# Changing a nanobody against a bacterial bAvd-like protein

The target was a bacterial bAvd-like domain-containing protein, possibly one domain of it: MSLDKLQVYTKTSDYMCWLFPITTAFPKAQRFVLAQRIENTVLSIIECIIESNASRQKVPLIRQALTKLEVLQVLMRFAKDQRFVSLKQYEISSQRLAEIGRLLGGWMRQARQHESRSNPHAQSKPLGGQFGNPG

The starting binder was a nanobody: QVQLQESGGGLVQPGGSLRLSCAASGSLLDLFPNGWYRQPPGKQREWVATISSGGNTHYADSVKGRFAISRDNAKNTVYLQMNDLKPEDTAVYYCNAFDLRQRSWGQGTQVTVSS

Predicted structure:
């Protein structure tokens, strides 16, 4: 599927658009450590999405993307706790990351169904999870 | 590695216009968001505008309605059209792009708005 038609890719790319101006505004002392780590985690999620789109065996790559999304949520909570992002920015981030998580989860369920038909003895438990919106 | 080169800066009177260009090599600009930032004298770099991979544009409040970001994928170039320039727009302007590893920046182009 072309990337511009893959909703999880476009939503993650839109999240980058929104986030990276914010990480640029982090205090200078933290740009090397926290801001760079946050930015690189988003890029790594996008890499997993791109590889999954090109792969016949998508489940391991989507699971990796979900794990990195959990890391990203922890990093964004730390940024909020240190006041590098506002509470409003953290809430927006949590809503967007939750949507991306639901899209990855749906994609993994679809991929498991397809892979079970192609290889019925290869089954893994879903990593299912709720990503970070208390609301 | 992505390499970026900004151009088009200069000296302009208040109310004037400039068009900045950012030529890229080593990357496909339409896969990732691209952005323009500026560093006013004595201040930290601040966000100006972003264009998403899908072409949606976003602007800082201070430039909304006056600046326009665009991308020409055939030339692998991002533009910033700056209209109704004000003295507070004086800064070094930087573009950025991304690859799968990191954010990349250009060397900057000076914009000076002065009577």
């Amino acid at each position: 599927m072309s990337l511009d038609k893959l909703q999880v890719y476009t939503k993650t790319s839109d999240y980058m658009c929104w986030l990276f101006p914010i990480t640029t505004a982090f205090p200078k002392a933290q740009r090397f450590v926290l801001a760079q780590r946050i930015e690189n985690t988003v890029l790594s999620i996008i890499e997993c999405i791109i590889e999954s789109n090109a792969s016949r065996q998508k489940v391991p790559l989507i699971r990796q993307a979900l794990t990195k999304l959990e890391v990203l949520q922890v990093l964004m909570r730390f940024a909020k706790d240190q006041r590098f992002v506002s509470l409003k920015q953290y809430e927006i981030s949590s809503q967007r990351l939750a949507e991306i998580g639901r899209l990855l989860g749906g994609w993994m369920r679809q991929a498991r169904q397809h892979e079970s038909r192609s290889n019925p003895h290869a089954q893994s438990k879903p990593l299912g999870g709720q990503f970070g919106n208390p609301g | 590695q992505v390499q970026l080169q900004e151009s088009g800066g200069g000296l302009v009177q208040p109310g004037g216009s400039l068009r900045l260009s950012c030529a890229a090599s080593g990357s496909l600009l339409d896969l990732f968001p691209n952005g323009w930032y500026r560093q006013p004298p004595g201040k930290q770099r601040e966000w100006v505008a972003t264009i998403s991979s899908g072409g949606n544009t976003h602007y800082a409040d201070s430039v909304k309605g006056r600046f326009a970001i665009s991308r020409d994928n055939a030339k692998n170039t991002v533009y910033l059209q700056m209209n109704d320039l004000k003295p507070e727009d004086t800064a070094v302007y930087y573009c950025n792009a991304f690859d799968l590893r990191q954010r990349s920046w250009g060397q900057g182009t000076q914009v000076t708005v002065s009577s």

Residues are numbered sequentially along each chain, not by an antibody scheme. All structures were computed, and every reported effect rests on a model's assessment of the interface rather than on a measurement.

The nanobody sat against a helical surface. In CDR1, L31 hydrogen-bonded through its backbone to target Y9, while F32 and P33 lay against target M16. In CDR2, T50 met target C17 and S53 hydrogen-bonded to target S13. Framework Y37 and W47 covered target T24 and P21, respectively, and CDR3 contributed F98, L100 and R103.

Each round changed the template, meaning the best design so far, and was compared with it.

## Round 1: P33V

For predicted binding, P33V was very harmful. The CDR1 proline had rested on target M16 and C17, and with valine the binder could not be placed reliably. Proline restricts the backbone, so this loop may have depended on it for shape. The template was unchanged.

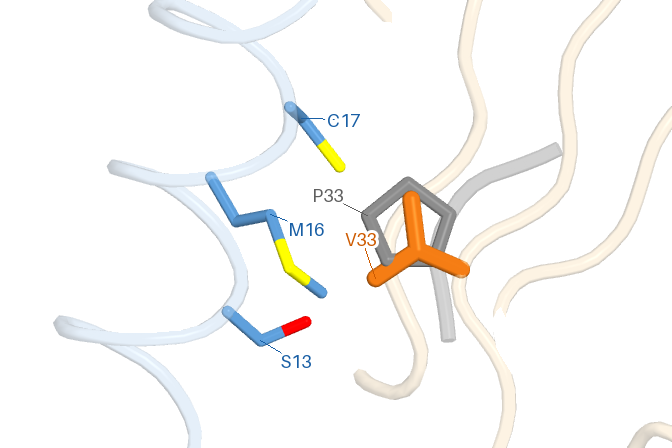
P33V near target S13, M16 and C17, with the old side chain gray, the new one orange and target residues blue. Throughout, dashed lines are the polar contacts of just the one model drawn; the text follows the consensus of the predictions, so the two can differ.

## Round 2: P33F

With P33F in place, predicted binding was weaker than for the template. Again no dependable pose emerged. An aromatic ring may have been too bulky for the space beside target M16 and C17, and proline stayed.

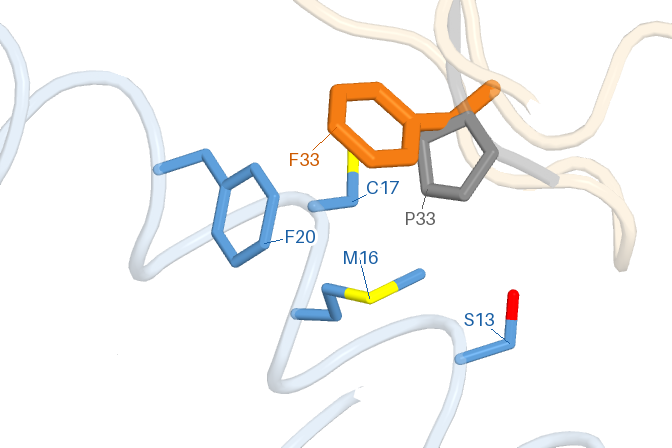
P33F near target S13, M16, C17 and F20.

## Round 3: F32L/G54L

Carrying F32L/G54L, the binder was predicted to bind more readily. In CDR1, F32 had lain against target M16, L43 and I46, whereas the smaller leucine kept only I46. In CDR2, G54 had made no stable contact, but L54 reached target D4 and T10. That added surface may have helped, though neither change was tested alone. The pair entered the template.

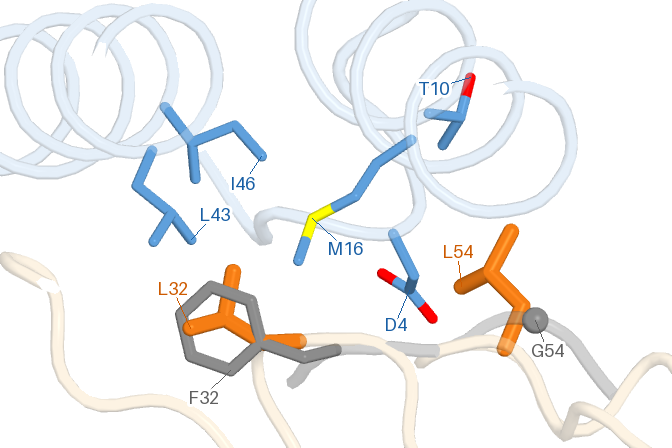
F32L/G54L with target D4, T10, M16, L43 and I46.

## Round 4: Q102G

Q102G loosened the binder's predicted hold. Both glutamine and glycine at this CDR3 position only grazed target N40 and L43, so the contacts did not explain the loss. Glycine may have made the loop too flexible. Q102 was kept.

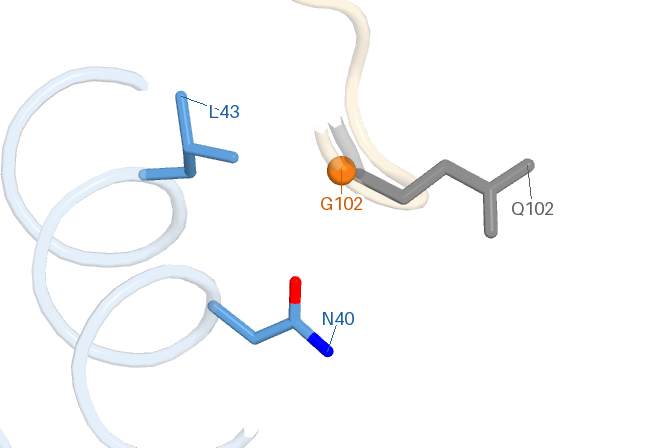
Q102G beside target N40 and L43.

## Round 5: P33S

P33S was highly damaging to predicted binding, and the model found no convincing pose. Serine removed the proline ring from target M16 and C17 and offered a polar hydroxyl, plausibly a poor match for these nonpolar neighbours. It was discarded.

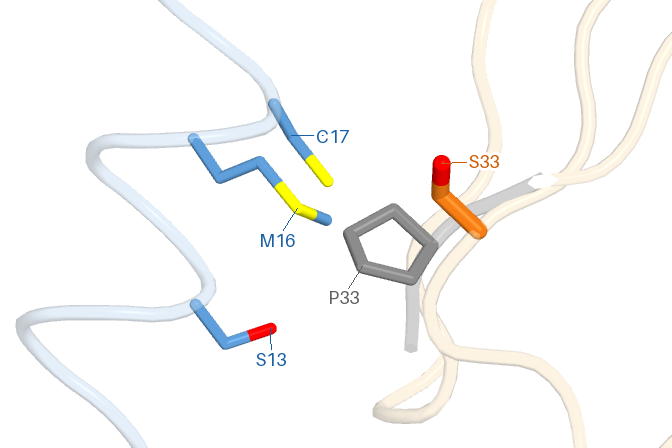
P33S near target S13, M16 and C17.

## Round 6: L100D

With L100D, modelled binding was much weaker than the template's. The CDR3 leucine had leaned on target E47, which aspartate hardly reached. A shorter, negative side chain probably suited neither that glutamate nor the nearby hydrophobic residues. Binder R103 gained hydrogen bonds to target T23 and the F20 backbone, but these did not compensate, and L100 stayed.

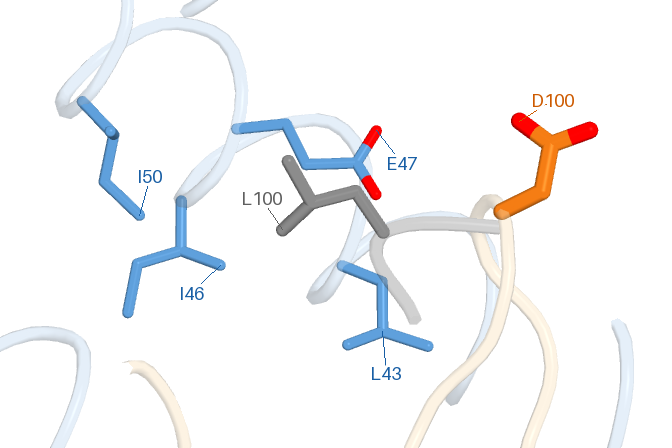
L100D with target L43, I46, E47 and I50.

## Round 7: F98L

Given F98L, the binder was expected to bind far less readily. The CDR3 phenylalanine had spanned target M16, F20 and L43, while leucine met only F20. The broad ring seemed necessary to cover this hydrophobic patch. Binder S53 gained contact with target Y9, and R103 a hydrogen bond to the target F20 backbone, yet the change was dropped.

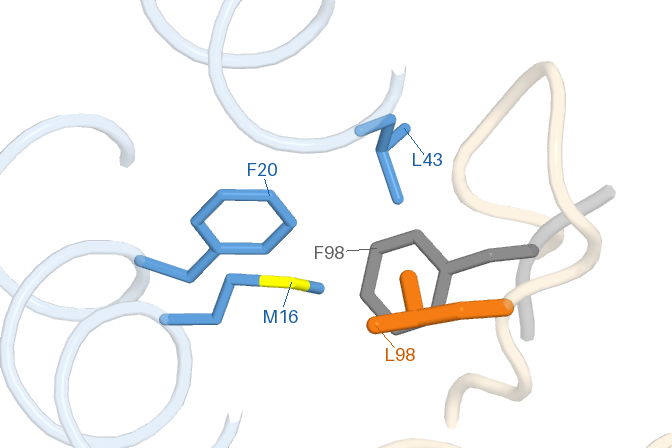
F98L against target M16, F20 and L43.

## Round 8: R103K

R103K made the predicted hold far looser. The CDR3 arginine had lain against target F20, hydrogen-bonded to T24 and formed a salt bridge with E39. Lysine preserved the charge but left the pose uncertain, suggesting that the reach and multiple hydrogen-bond donors of arginine mattered too. R103 remained.

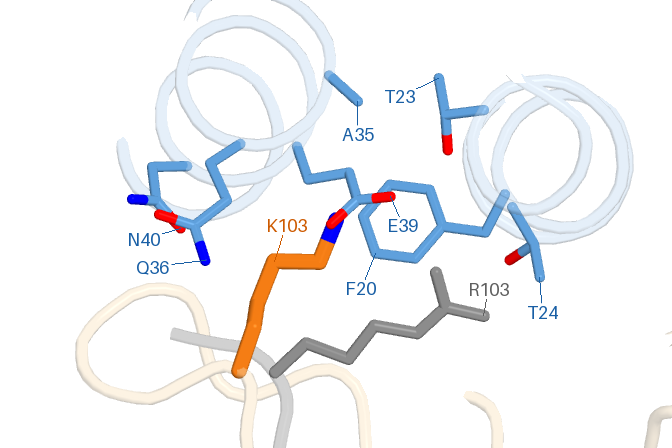
R103K, laid onto the earlier design's pose, with target residues including F20, T24 and E39.

## Round 9: H58Y

For predicted binding, H58Y was beneficial. The CDR2 histidine had no consistent partner, whereas tyrosine settled against target C17. The longer aromatic side chain probably bridged a gap, extending the surface already covered by binder P33 and T50. Y58 joined the template.

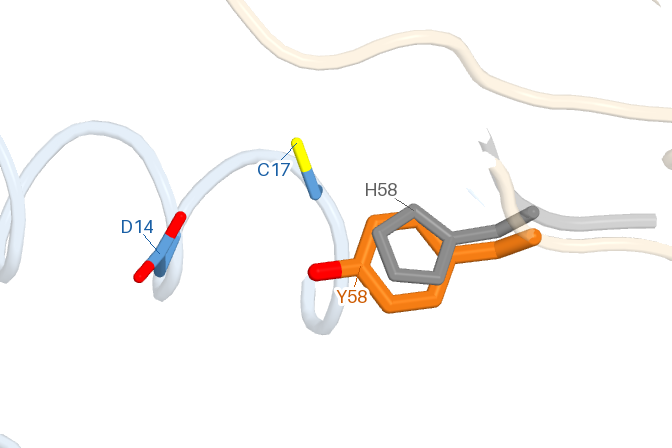
H58Y beside target D14 and C17.

## Round 10: P33V

With P33V on this template, predicted binding was stronger. Valine kept proline's contacts with target M16 and C17 and added F20. The surroundings shifted too: binder Y37 met target P21, L54 met target Y9, and N56 hydrogen-bonded to target D14. Binder L31 and S53 lost their hydrogen bonds to target Y9 and S13, and L32 left target I46.

The same change had been very harmful in round 1. Perhaps L32, L54 and Y58, acquired since, supported a fit that no longer needed proline. A change's value can depend on the rest of the binder. V33 was carried forward.

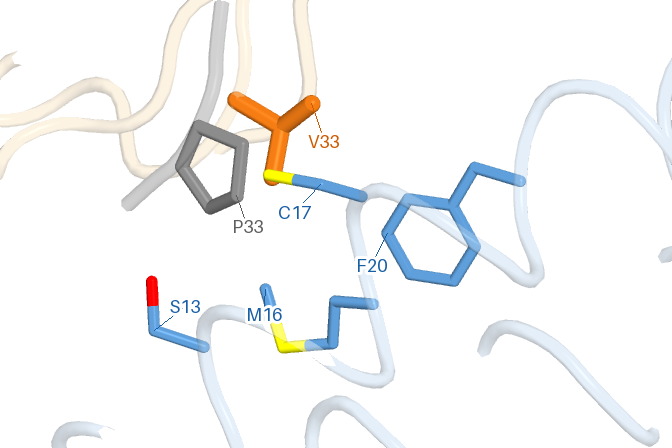
P33V with target S13, M16, C17 and F20.

## Round 11: S53D/R103E

Carrying S53D/R103E, the binder was predicted to bind much less readily. In CDR2, S53 had only brushed target Y9, and aspartate hydrogen-bonded to it. However, E103 gave up arginine's bonds to target T24 and E39 and put a negative charge beside E39. Binder L32 also lost target M16, and V33 lost target F20. Repulsion was a likely cause, although the pair could not establish that. Neither change was kept.

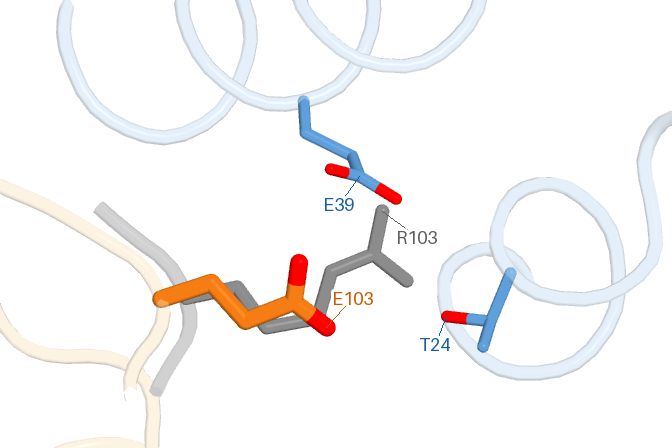
R103E beside target T24 and E39.

## Round 12: T50K

T50K greatly loosened the modelled hold. The compact CDR2 threonine had sat against target C17, and lysine yielded no trustworthy placement. A long, charged side chain probably could not be accommodated in this close, largely nonpolar contact. T50 stayed.

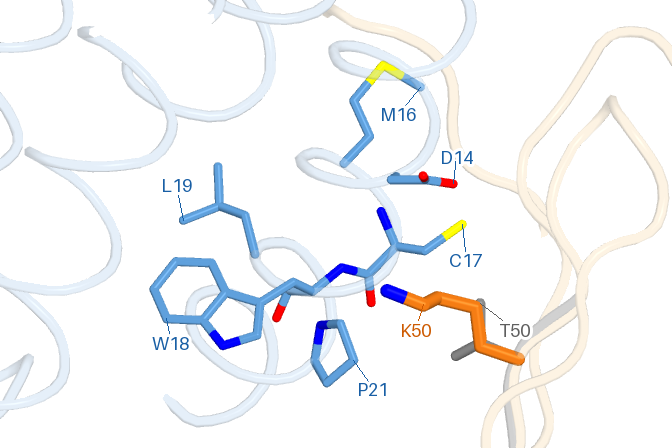
T50K, laid onto the earlier design's pose, with target residues including M16, C17 and P21.

## Round 13: R103E

R103E alone was very harmful to predicted binding. It removed the arginine that linked target T24 and E39, and no reliable pose remained. Charge reversal was therefore sufficient for a large loss, while the separate effect of S53D stayed unknown. The template kept arginine.

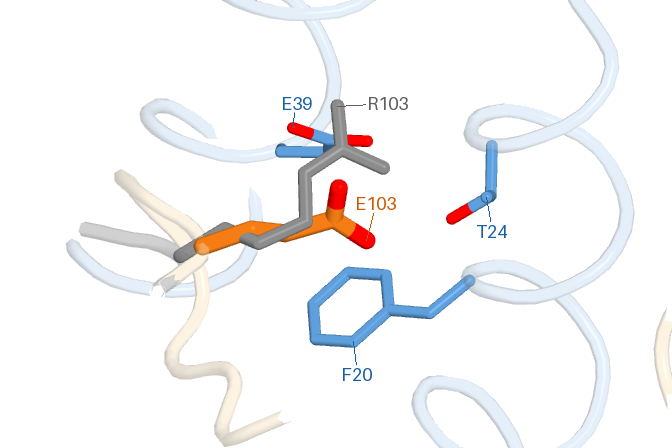
R103E, laid onto the earlier design's pose, with target F20, T24 and E39.

## Round 14: L32Y

With L32Y, predicted binding was far weaker than for the template. Leucine had rested on target M16, and tyrosine left the binder without a settled position. Since phenylalanine had fitted here at the start, ring size alone was an incomplete explanation. The hydroxyl or the shifted surroundings may have been responsible. L32 was retained.

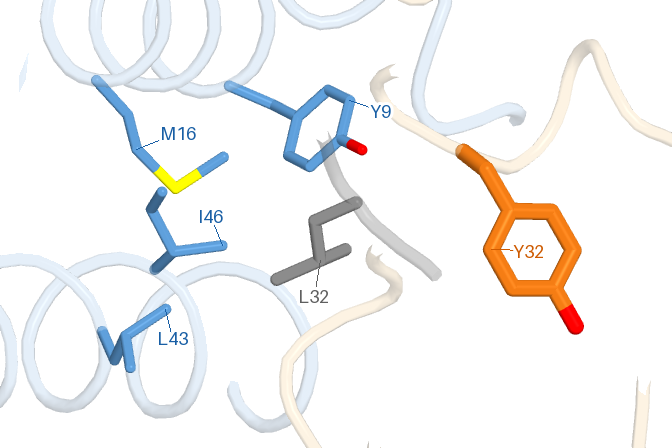
L32Y near target Y9, M16, L43 and I46.

## Round 15: V33A

Given V33A, the binder was expected to bind about as before. Alanine lost valine's contact with target F20 and only skimmed M16 and C17. Binder F98 lost a contact it had with target E39, while Y58 gained target D14 and L100 gained target I46. These adjustments may have balanced out, suggesting that valine's own contacts were not essential. V33 stayed in the template.

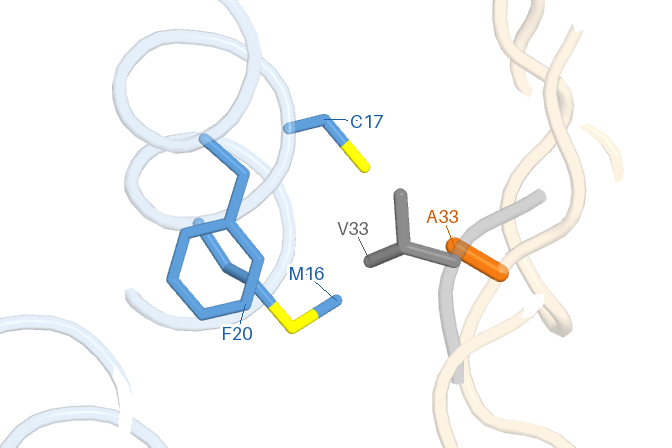
V33A with target M16, C17 and F20.

## Round 16: V33I/S52A

V33I/S52A made the predicted hold much looser, and the binder adopted a different pose. Position 33 moved from target M16, C17 and F20 to L43 and E47. In CDR2, S52 had lightly touched target S13 and C17, whereas A52 lay loosely by E47 and I50. Extra bulk or the lost hydroxyl could have disturbed the fit, but the two were not separated. Both were dropped.

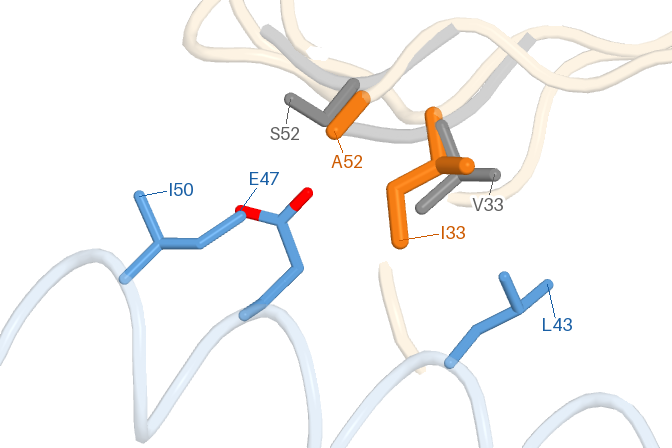
V33I/S52A with target L43, E47 and I50, the old binder laid onto the new pose.

## Round 17: N56D

For predicted binding, N56D was strongly harmful. The CDR2 asparagine had hydrogen-bonded to target D14. Aspartate has nearly the same shape but replaced a donor with a negative charge, which probably repelled D14. Binder V33 also lost target F20. N56 was kept.

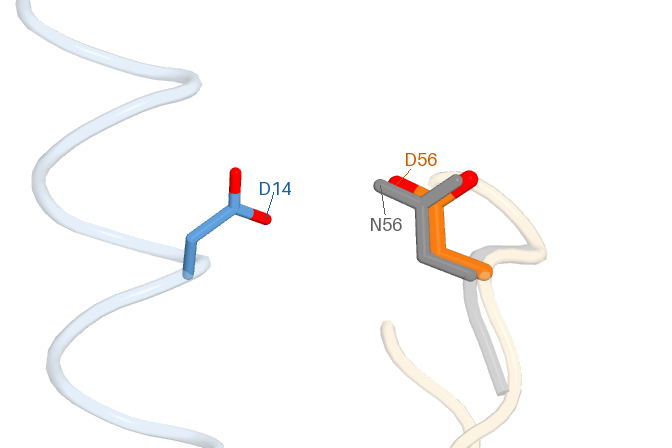
N56D beside target D14.

## What the target wants from a binder

The best design came from round 10 and carried F32L/P33V/G54L/H58Y. It had a confidently modelled interface and was predicted to bind far better than the start.

Its sequence was: QVQLQESGGGLVQPGGSLRLSCAASGSLLDLLVNGWYRQPPGKQREWVATISSLGNTYYADSVKGRFAISRDNAKNTVYLQMNDLKPEDTAVYYCNAFDLRQRSWGQGTQVTVSS

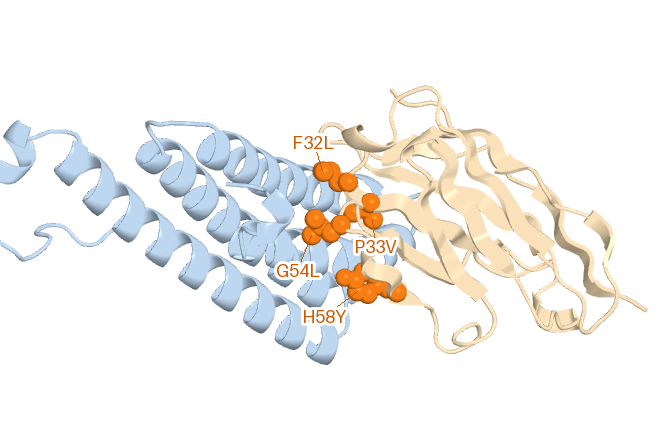
The final complex, with the target pale blue, the binder pale orange and side chains that differ from the start as orange spheres.

The predictions favored fitted, mostly nonpolar coverage of target M16, C17 and F20. On the binder, this meant an aromatic ring at 98, compact threonine at 50, tyrosine at 58, and valine or alanine at 33 once the other changes were present. Leucines at 32 and 54, favored as a pair, covered target M16 and the D4, Y9 and T10 patch, respectively. Binder L100 lay against target E47, and framework Y37, W47 and W105, never varied, covered target P21 and T24.

The target's acidic residues were best met by hydrogen-bond donors: binder N56 and Y58 for D14, and binder R103 for E39 and neighbouring T24. Even lysine did not stand in for that arginine.

The predictions argued against negative charges at binder 56, 100 and 103, lysine at 50, tyrosine at 32, leucine at 98 and glycine at 102. Serine and phenylalanine at 33 were also disfavored, though only on earlier templates, and valine showed that the verdict at that position could change with the surrounding sequence.